User: Which surface of this polyketide synthase does the nanobody cover?

Target sequence: MHHALIVARMAPQSAQDIAGVFAASDRGELPHLVGVTQRSLFQFGDVYMHFIEAEQDPGPAIAKVTGHPEFVDISRKLEAYVSPYDPQTWRSPRDAMARCFYHWERD

Starting nanobody: QWQLVESGGGLVQAGGSLRLSCTASGFDIEFQLTGWYRQTAGNEREWVAFILPYGDTKYADSVKGRFTISRDNAKNTVYLQMNSLKPEDTAVYYCAAQDAYVFKRSWGQGTPVTVSS

Modelled complex:
């Protein structure tokens, strides 16, 4: 299993709106195309944290579906609520990806 | 600070060609869903073509076979080669980019294209 954690800013009162967009999208094709097996959205103040567990590396898999109609739709809806964590330093998607510096699994 | 600047629009006769350019500053266009939309007066912007981070391309049926989208990552630039132009291709063409993780969308100011009959 692969894990990713995306970190960004969110409008403080937008959690239910964001969850609704993902809930609708997760009933469609995208989780199967990317191989997503778990999605969790966390808020801490205005910090947005998006955890993904997937059967494959989610980075390349997501990149391949960014033009899919369902992905275009969620992106259009979410741009009002989510933004780069630090606008001064953000240049690409990797700047929103948390660095995993420790991993442990129970056998 | 995040900007897209289009160029290459103009007046051309039907059957002619134009090449549009879109150069990004402040972010890396390589990792974005990037593409072109067009708009006529009184209408919503219409999707034309997308290029994905891995280079896959998608086209609207109305332009398929006539238009080609490409990207030069070293120049941070996306191109739209428009061949066999028709009067119905007359529009303002907009470059757009959108991030897959934080959903930031950027638009250019637009470049007018007029195709005379």
């Amino acid at each position: 299993m692969h894990h990713a954690l995306i970190v960004a800013r969110m409008a403080p009162q937008s959690a239910q709106d964001i969850a609704g967009v993902f809930a609708a999208s997760d009933r469609g094709e995208l989780p199967h195309l990317v191989g997503v097996t778990q999605r969790s959205l966390f808020q801490f103040g205005d910090v947005y944290m998006h955890f993904i567990e997937a059967e494959q590396d989610p980075g390349p898999a997501i990149a391949k579906v960014t033009g899919h109609p369902e992905f275009v739709d969620i992106s259009r809806k979410l741009e009002a609520y989510v933004s780069p964590y630090d606008p001064q330093t953000w240049r690409s998607p990797r700047d929103a990806m948390a660095r995993c510096f420790y991993h442990w699994e129970r056998d | 600070q995040w900007q897209l600047v289009e160029s290459g629009g103009g007046l051309v006769q039907a059957g002619g060609s134009l090449r549009l350019s879109c150069t990004a500053s402040g972010f890396d266009i390589e990792f974005q869903l990037t593409g072109w939309y067009r708009q006529t007066a009184g209408n919503e912007r219409e999707w034309v073509a997308f290029i994905l981070p891995y280079g896959d391309t998608k086209y609207a049926d109305s332009v398929k076979g006539r238009f080609t989208i490409s990207r030069d990552n070293a120049k941070n630039t996306v191109y739209l080669q428009m061949n066999s132009l028709k009067p119905e291709d007359t529009a303002v063409y907009y470059c757009a980019a959108q991030d897959a993780y934080v959903f930031k969308r950027s638009w250019g100011q637009g470049t007018p294209v007029t195709v005379s009959s």

Advisor: It covers the target's helices and connecting loop from Pro60 to Glu79, the stretch from Val82 to Met97, and the strand residues Ile6 and Ala8. The binder's CDR3 reaches the strand, while CDR1 and CDR2 meet surrounding helices and loops. Numbering is sequential along each chain, not an antibody scheme. None of these binders has been made or tested; all structures and outcomes are computed.

User: Does the binder mutation D99V improve complementarity with the target?

Advisor: No, predicted binding worsens sharply. In the parent, meaning the best design so far, Asp99 of CDR3 rests against target Trp90. With valine, the candidate has no reliable bound structure, so the aspartate may help shape the loop.

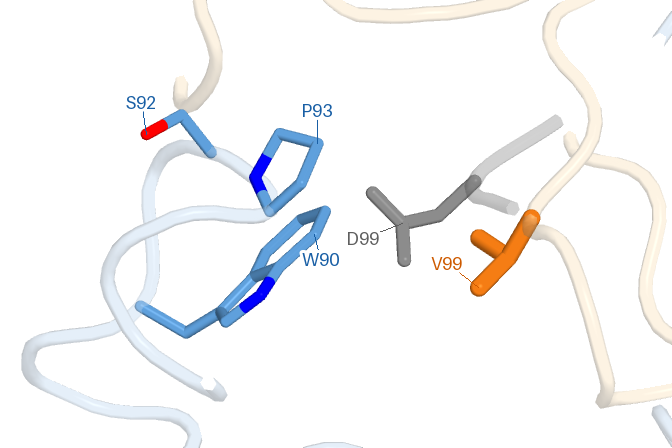
D99V overlaid on the parent's pose, with the old side chain gray, the new one orange, and target Trp90, Ser92 and Pro93 blue. In every panel, a dashed line is a polar contact in that particular model; only those that persist from model to model count as bonds in the text.

User: Does D28I give better affinity than the parent has?

Advisor: Yes, better predicted affinity. Asp28 in CDR1 makes a salt bridge and a backbone hydrogen bond with target Arg91. Isoleucine keeps the backbone bond and trades the bridge for packing against that arginine. Nonpolar contact seems to suit this spot, even though binder Gln98 loses its hydrogen bonds to target Ser75 and Glu79. This candidate becomes the parent.

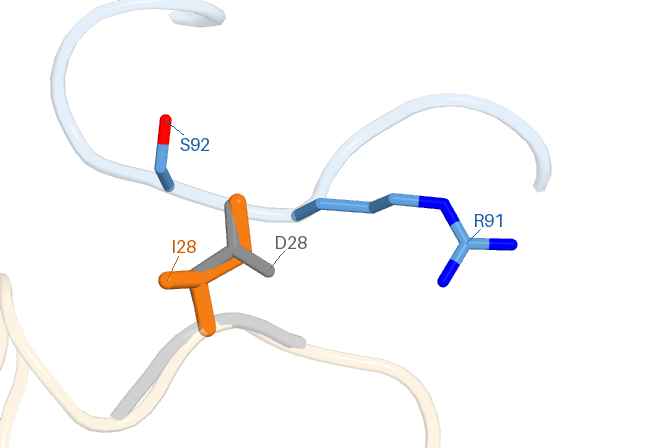
D28I beside target Arg91 and Ser92.

User: Is binding better after V102A, or not?

Advisor: It's predicted to be far worse. Val102 in CDR3 nestles among target Ala8, Pro84 and Trp90, and the alanine candidate cannot be placed with confidence. Losing two methyl groups probably leaves this hydrophobic recess underfilled.

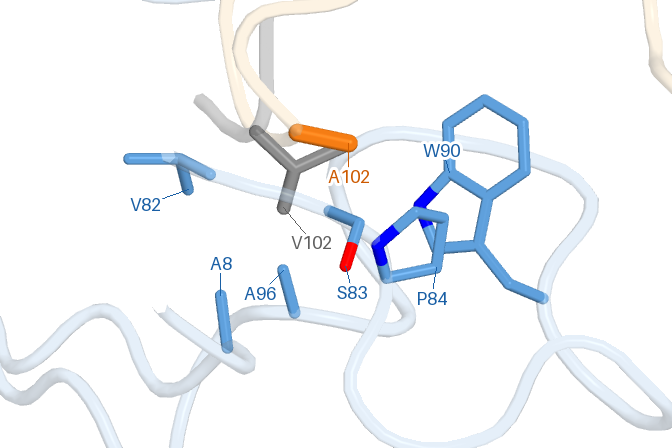
V102A overlaid on the parent's pose, near target Ala8, Pro84 and Trp90.

User: Assume F103R is introduced. Is binding predicted to drop?

Advisor: Yes, it's predicted to drop steeply. Phe103 in CDR3 lies against target Ser75, Leu78, Glu79 and Val82. Arginine yields no trustworthy complex. Despite the nearby glutamate, a charged group is probably a poor substitute for a ring beside leucine and valine.

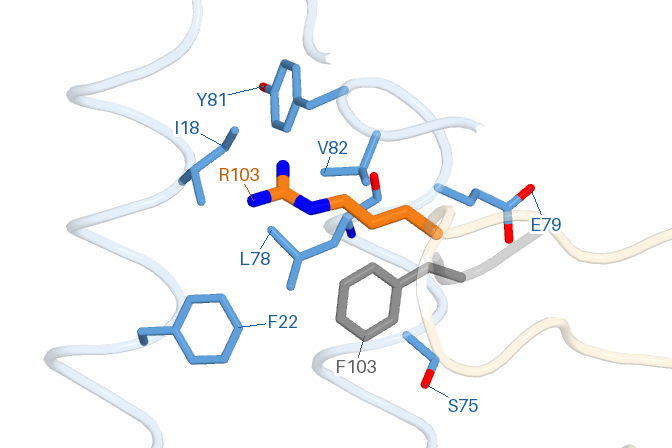
F103R overlaid on the parent's pose, near target Ser75, Leu78, Glu79 and Val82.

User: Is the F50H candidate predicted to bind more strongly?

Advisor: No, it appears comparable. Phe50 in CDR2 only grazes target Gly67 and Val72, while histidine settles against Gly67. Either flat ring seems acceptable in this parent, which keeps phenylalanine.

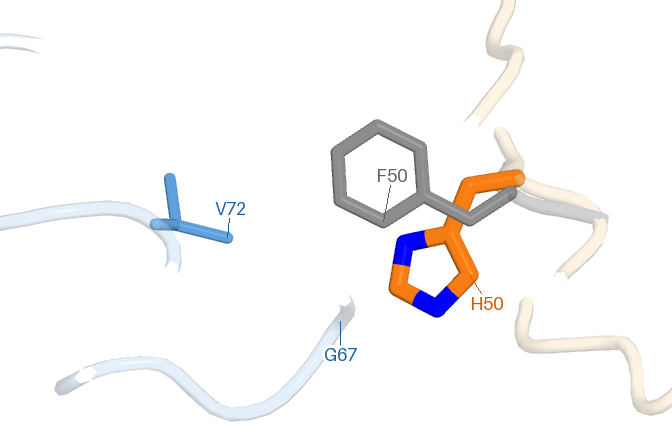
F50H beside target Gly67 and Val72.

User: Does A100P improve complementarity at the interface?

Advisor: Yes, predicted binding improves. Ala100 in CDR3 touches target Phe71; proline also reaches Thr66 and Pro93. Binder Gln98 regains its hydrogen bonds to target Ser75 and Glu79. The proline ring plausibly fills spare room and steadies the loop by restricting its backbone. The mutation is carried forward.

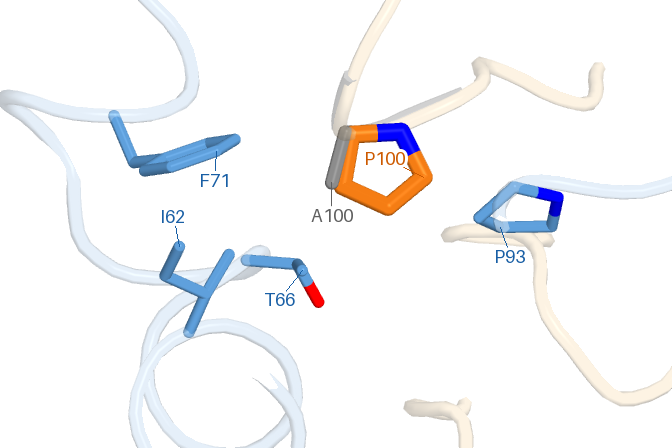
A100P among target Thr66, Phe71 and Pro93.

User: Do F27I and F31H together give better affinity than the parent has?

Advisor: No, poorer predicted affinity. In CDR1, Phe27 contacts target Trp90 and Arg91, and isoleucine keeps only Trp90. Binder Phe31 contacts target Ser92 and Pro93, and histidine keeps only Pro93. Reduced coverage may explain the decline, but neither mutation can be blamed individually.

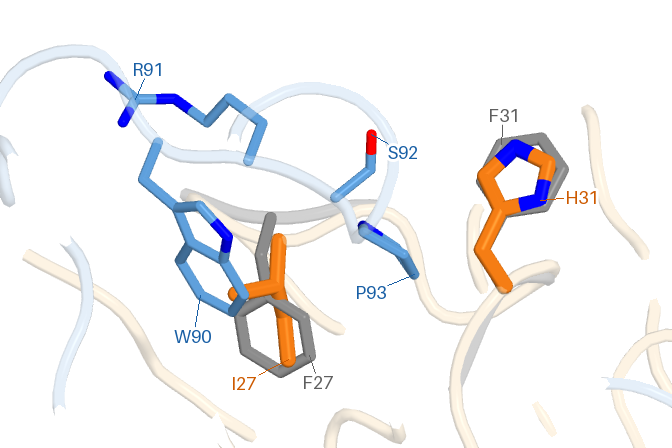
F27I and F31H along target Trp90, Arg91, Ser92 and Pro93.

User: Is binding better after P53M with K58Q, or not?

Advisor: Better, yes, as modelled. In CDR2, Met53 touches target Ala63, as proline does. Binder Gln58 keeps the lysine's contact with target Gly67 and adds a hydrogen bond to its backbone. Binder Phe50 also closes onto target Val72. These gains may account for the result, though the two mutations' shares are unknown. Both join the parent.

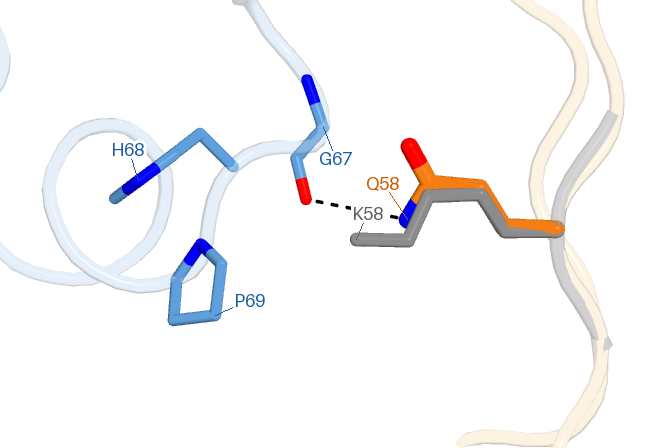
K58Q beside target Gly67, His68 and Pro69.

User: Suppose Y101F is introduced. Is binding expected to drop?

Advisor: Yes, it's expected to drop. Tyr101 in CDR3 sits among target Ile6, Ile62, Pro93 and Met97, and phenylalanine meets the same residues. The hydroxyl seems to matter, but the contacts don't show why.

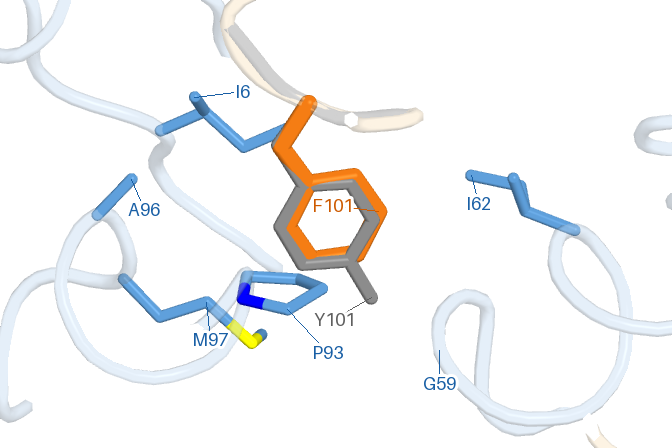
Y101F among target Ile6, Ile62, Pro93 and Met97.

User: Is the F50M candidate predicted to bind more strongly?

Advisor: No, it's predicted to bind far more weakly. The parent's Phe50 now leans on target Val72, whereas methionine merely brushes Gly67. Binder Leu33 also loses target Gly67, binder Tyr54 loses target Pro60, and binder Gln58 loses its hydrogen bond. Since histidine is tolerated in an earlier parent, a flat ring may brace this side of the interface.

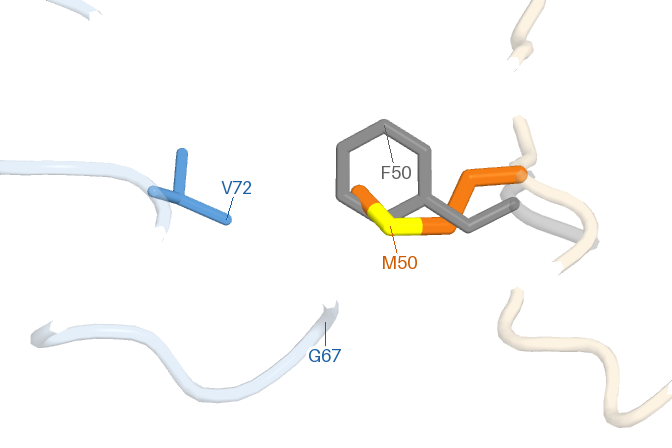
F50M beside target Gly67 and Val72.

User: Does V102S improve the fit to the target?

Advisor: No, computed binding worsens greatly. Valine's packing with target Ala8, Pro84 and Trp90 gives way to an uncertain binding mode. Serine is smaller and polar; together with alanine, it suggests that this CDR3 position needs nonpolar bulk.

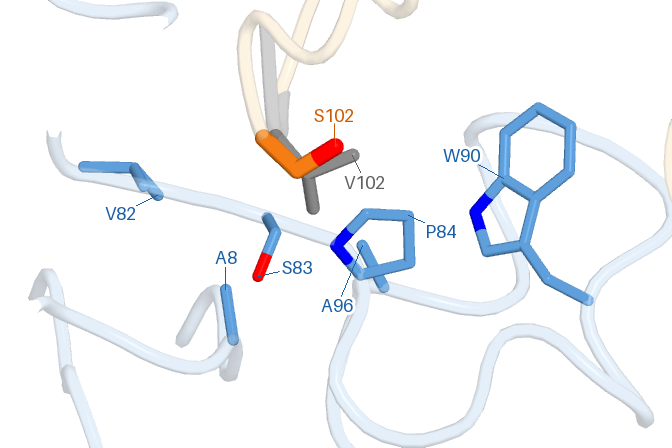
V102S among target Ala8, Pro84 and Trp90.

User: Does L33F give better affinity than the parent has?

Advisor: No, much poorer predicted affinity. Leu33 in CDR1 fits against the target loop at Thr66 and Gly67. No dependable pose emerges with phenylalanine, whose rigid ring may be too large to sit so near that backbone.

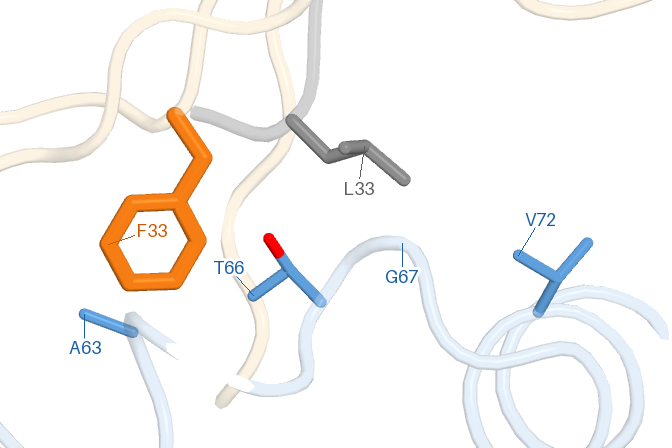
L33F near target Ala63, Thr66, Gly67 and Val72.

User: Is binding better after Q98Y, or not?

Advisor: It's far worse in the prediction. Gln98 in CDR3 rests on target Ser75 and hydrogen-bonds to its backbone and to Glu79. Tyrosine leaves the binder's placement unresolved, perhaps because a bulky ring cannot reproduce the amide's bonding geometry.

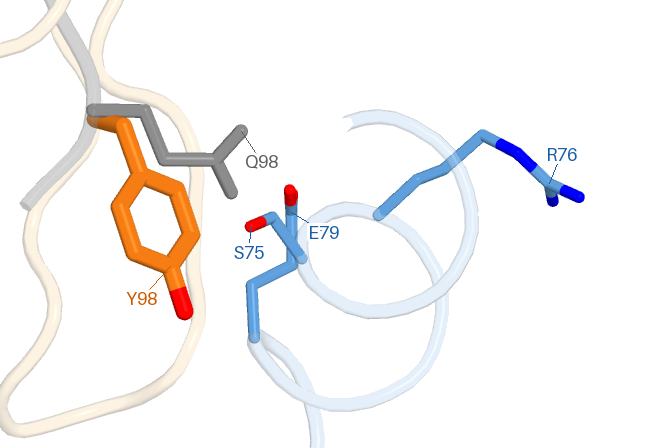
Q98Y overlaid on the parent's pose, near target Ser75, Arg76 and Glu79.

User: Assume D99L is introduced. Is binding predicted to fall?

Advisor: Yes, it's predicted to fall a long way. Binder Asp99 now touches target Pro93 as well as Trp90, and leucine gives no convincing complex. As with valine, a hydrophobic side chain apparently cannot do the aspartate's job, despite those nonpolar neighbors.

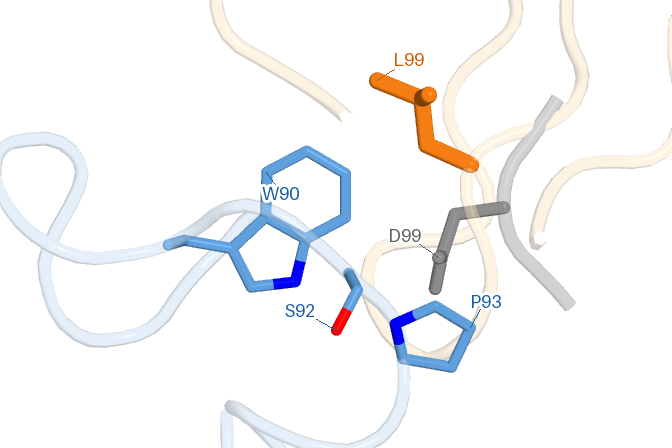
D99L overlaid on the parent's pose, near target Trp90, Ser92 and Pro93.

User: Is the Y54Q candidate predicted to bind more strongly?

Advisor: No, its modelled binding is weaker. Tyr54 in CDR2 spans Pro60, Ala63 and Lys64 on a target helix. Glutamine retains the last two but misses Pro60, suggesting that the broad ring covers this face better.

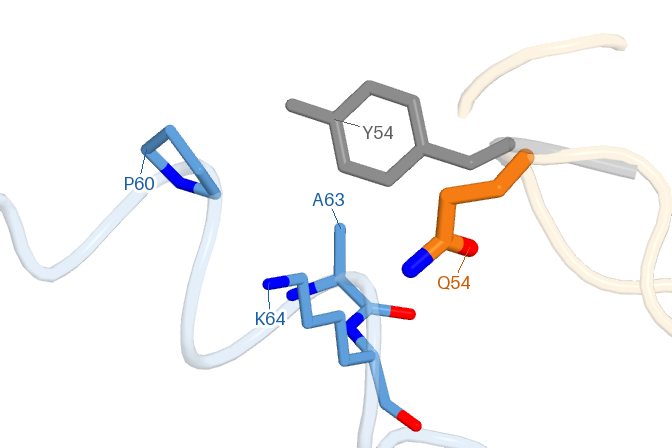
Y54Q against target Pro60, Ala63 and Lys64.

User: Does Q98K improve complementarity with the target?

Advisor: No, predicted binding worsens severely. Lysine could in principle pair with target Glu79, yet the candidate finds no reliable pose. Glutamine's hydrogen bonds to both that glutamate and the target's Ser75 backbone seem hard to replace, whether by a charge or a ring.

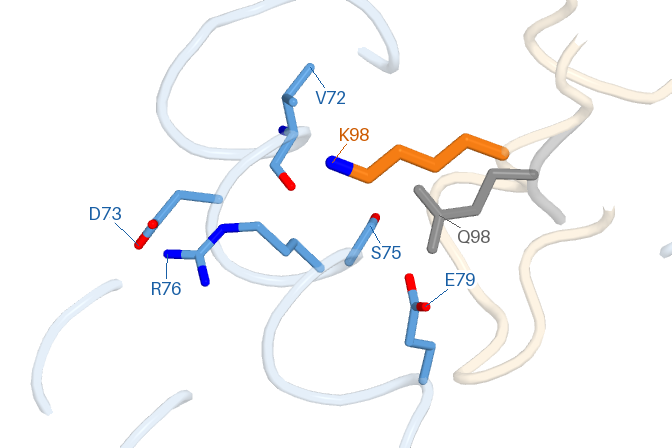
Q98K overlaid on the parent's pose, near target Ser75, Arg76 and Glu79.

User: Does Y101L give better affinity than the parent has?

Advisor: No, poorer computed affinity. Leucine keeps tyrosine's contacts with target Ile6, Ile62, Pro93 and Met97, while binder Arg105 comes close to the likewise positive target Arg76. Repulsion may contribute, but phenylalanine also falls short, so the site probably prefers the complete tyrosine side chain.

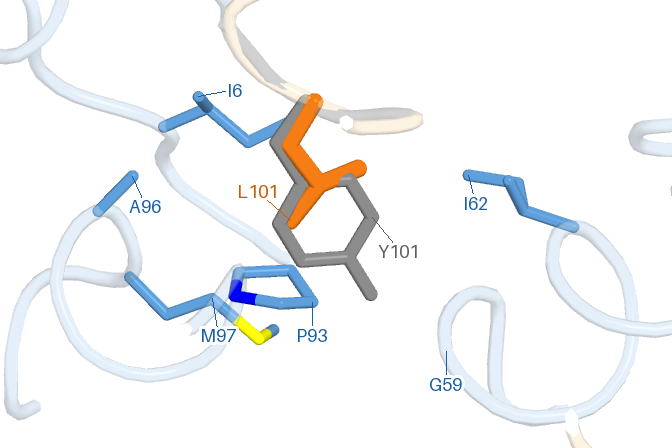
Y101L among target Ile6, Ile62, Pro93 and Met97.

User: Is binding better after Q32F, or not?

Advisor: Not better; it's predicted to be worse. Gln32 in CDR1 scarcely reaches target Trp90 and Pro93, while phenylalanine presses on both and on Ser92. The added contacts don't explain the loss, and they show that touching more of the target is no guarantee of improvement.

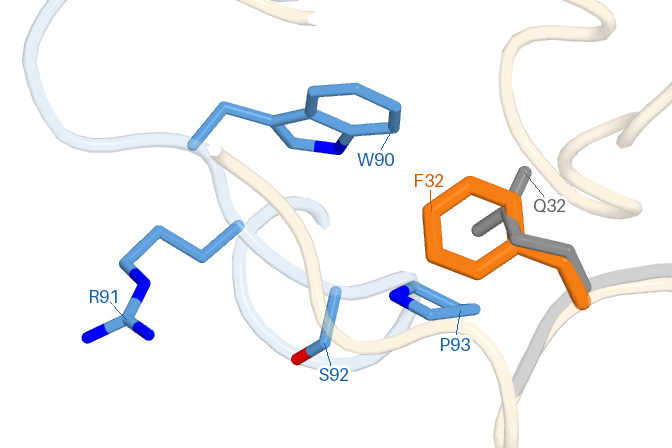
Q32F beside target Trp90, Ser92 and Pro93.

User: Suppose D99E is introduced. Is binding predicted to drop?

Advisor: Yes, a large drop is predicted. Binder Asp99 fits against target Trp90 and Pro93, but glutamate, just one methylene longer, leaves the complex in doubt. Charge alone is evidently insufficient. Taken with valine and leucine, this suggests that aspartate's length and polarity both count.

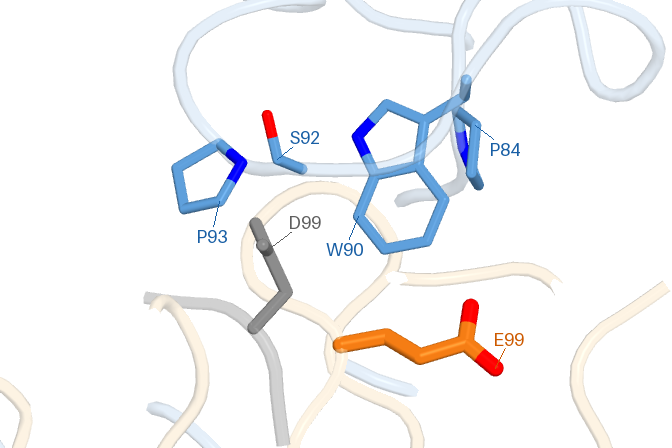
D99E overlaid on the parent's pose, near target Pro84, Trp90, Ser92 and Pro93.

User: Which candidate is best overall?

Advisor: The one carrying D28I, P53M, K58Q and A100P. Its predicted binding is far better than the starting nanobody's, and its interface is modelled with confidence.

Its sequence: QWQLVESGGGLVQAGGSLRLSCTASGFIIEFQLTGWYRQTAGNEREWVAFILMYGDTQYADSVKGRFTISRDNAKNTVYLQMNSLKPEDTAVYYCAAQDPYVFKRSWGQGTPVTVSS

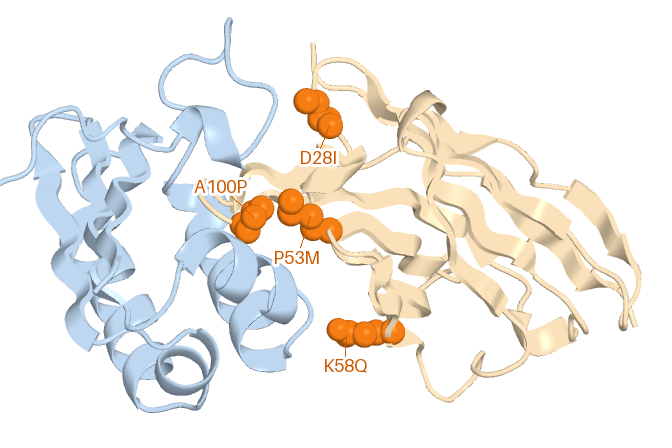
The whole final complex, with the target pale blue, the binder pale orange, and side chains that differ from the start as orange spheres.

User: What does this target want from a binder?

Advisor: The predictions favor an interface carried by a closely fitted CDR3. Its polar side chains are Gln98, whose amide bonds to target Ser75 and Glu79, and the short Asp99 beside target Trp90. For packing, they favor binder Pro100 against target Phe71, binder Tyr101 with its hydroxyl near target Ile6 and Ile62, binder Val102 at target Ala8 and Pro84, and binder Phe103 against target Leu78 and Val82.

Around that core, they favor nonpolar Ile28 and Leu33 in CDR1, with Phe27 and Phe31 kept as a pair. In CDR2 they favor rings at 50 and 54, plus Met53 and Gln58, which are supported only in combination.

They argue against shrinking binder Val102, putting arginine at 103, enlarging Leu33 or Gln32 to phenylalanine, and swapping the CDR2 rings for flexible chains. Even conservative mutations such as D99E and Y101F weaken predicted binding, so the core appears to need the exact shape as well as the general chemistry.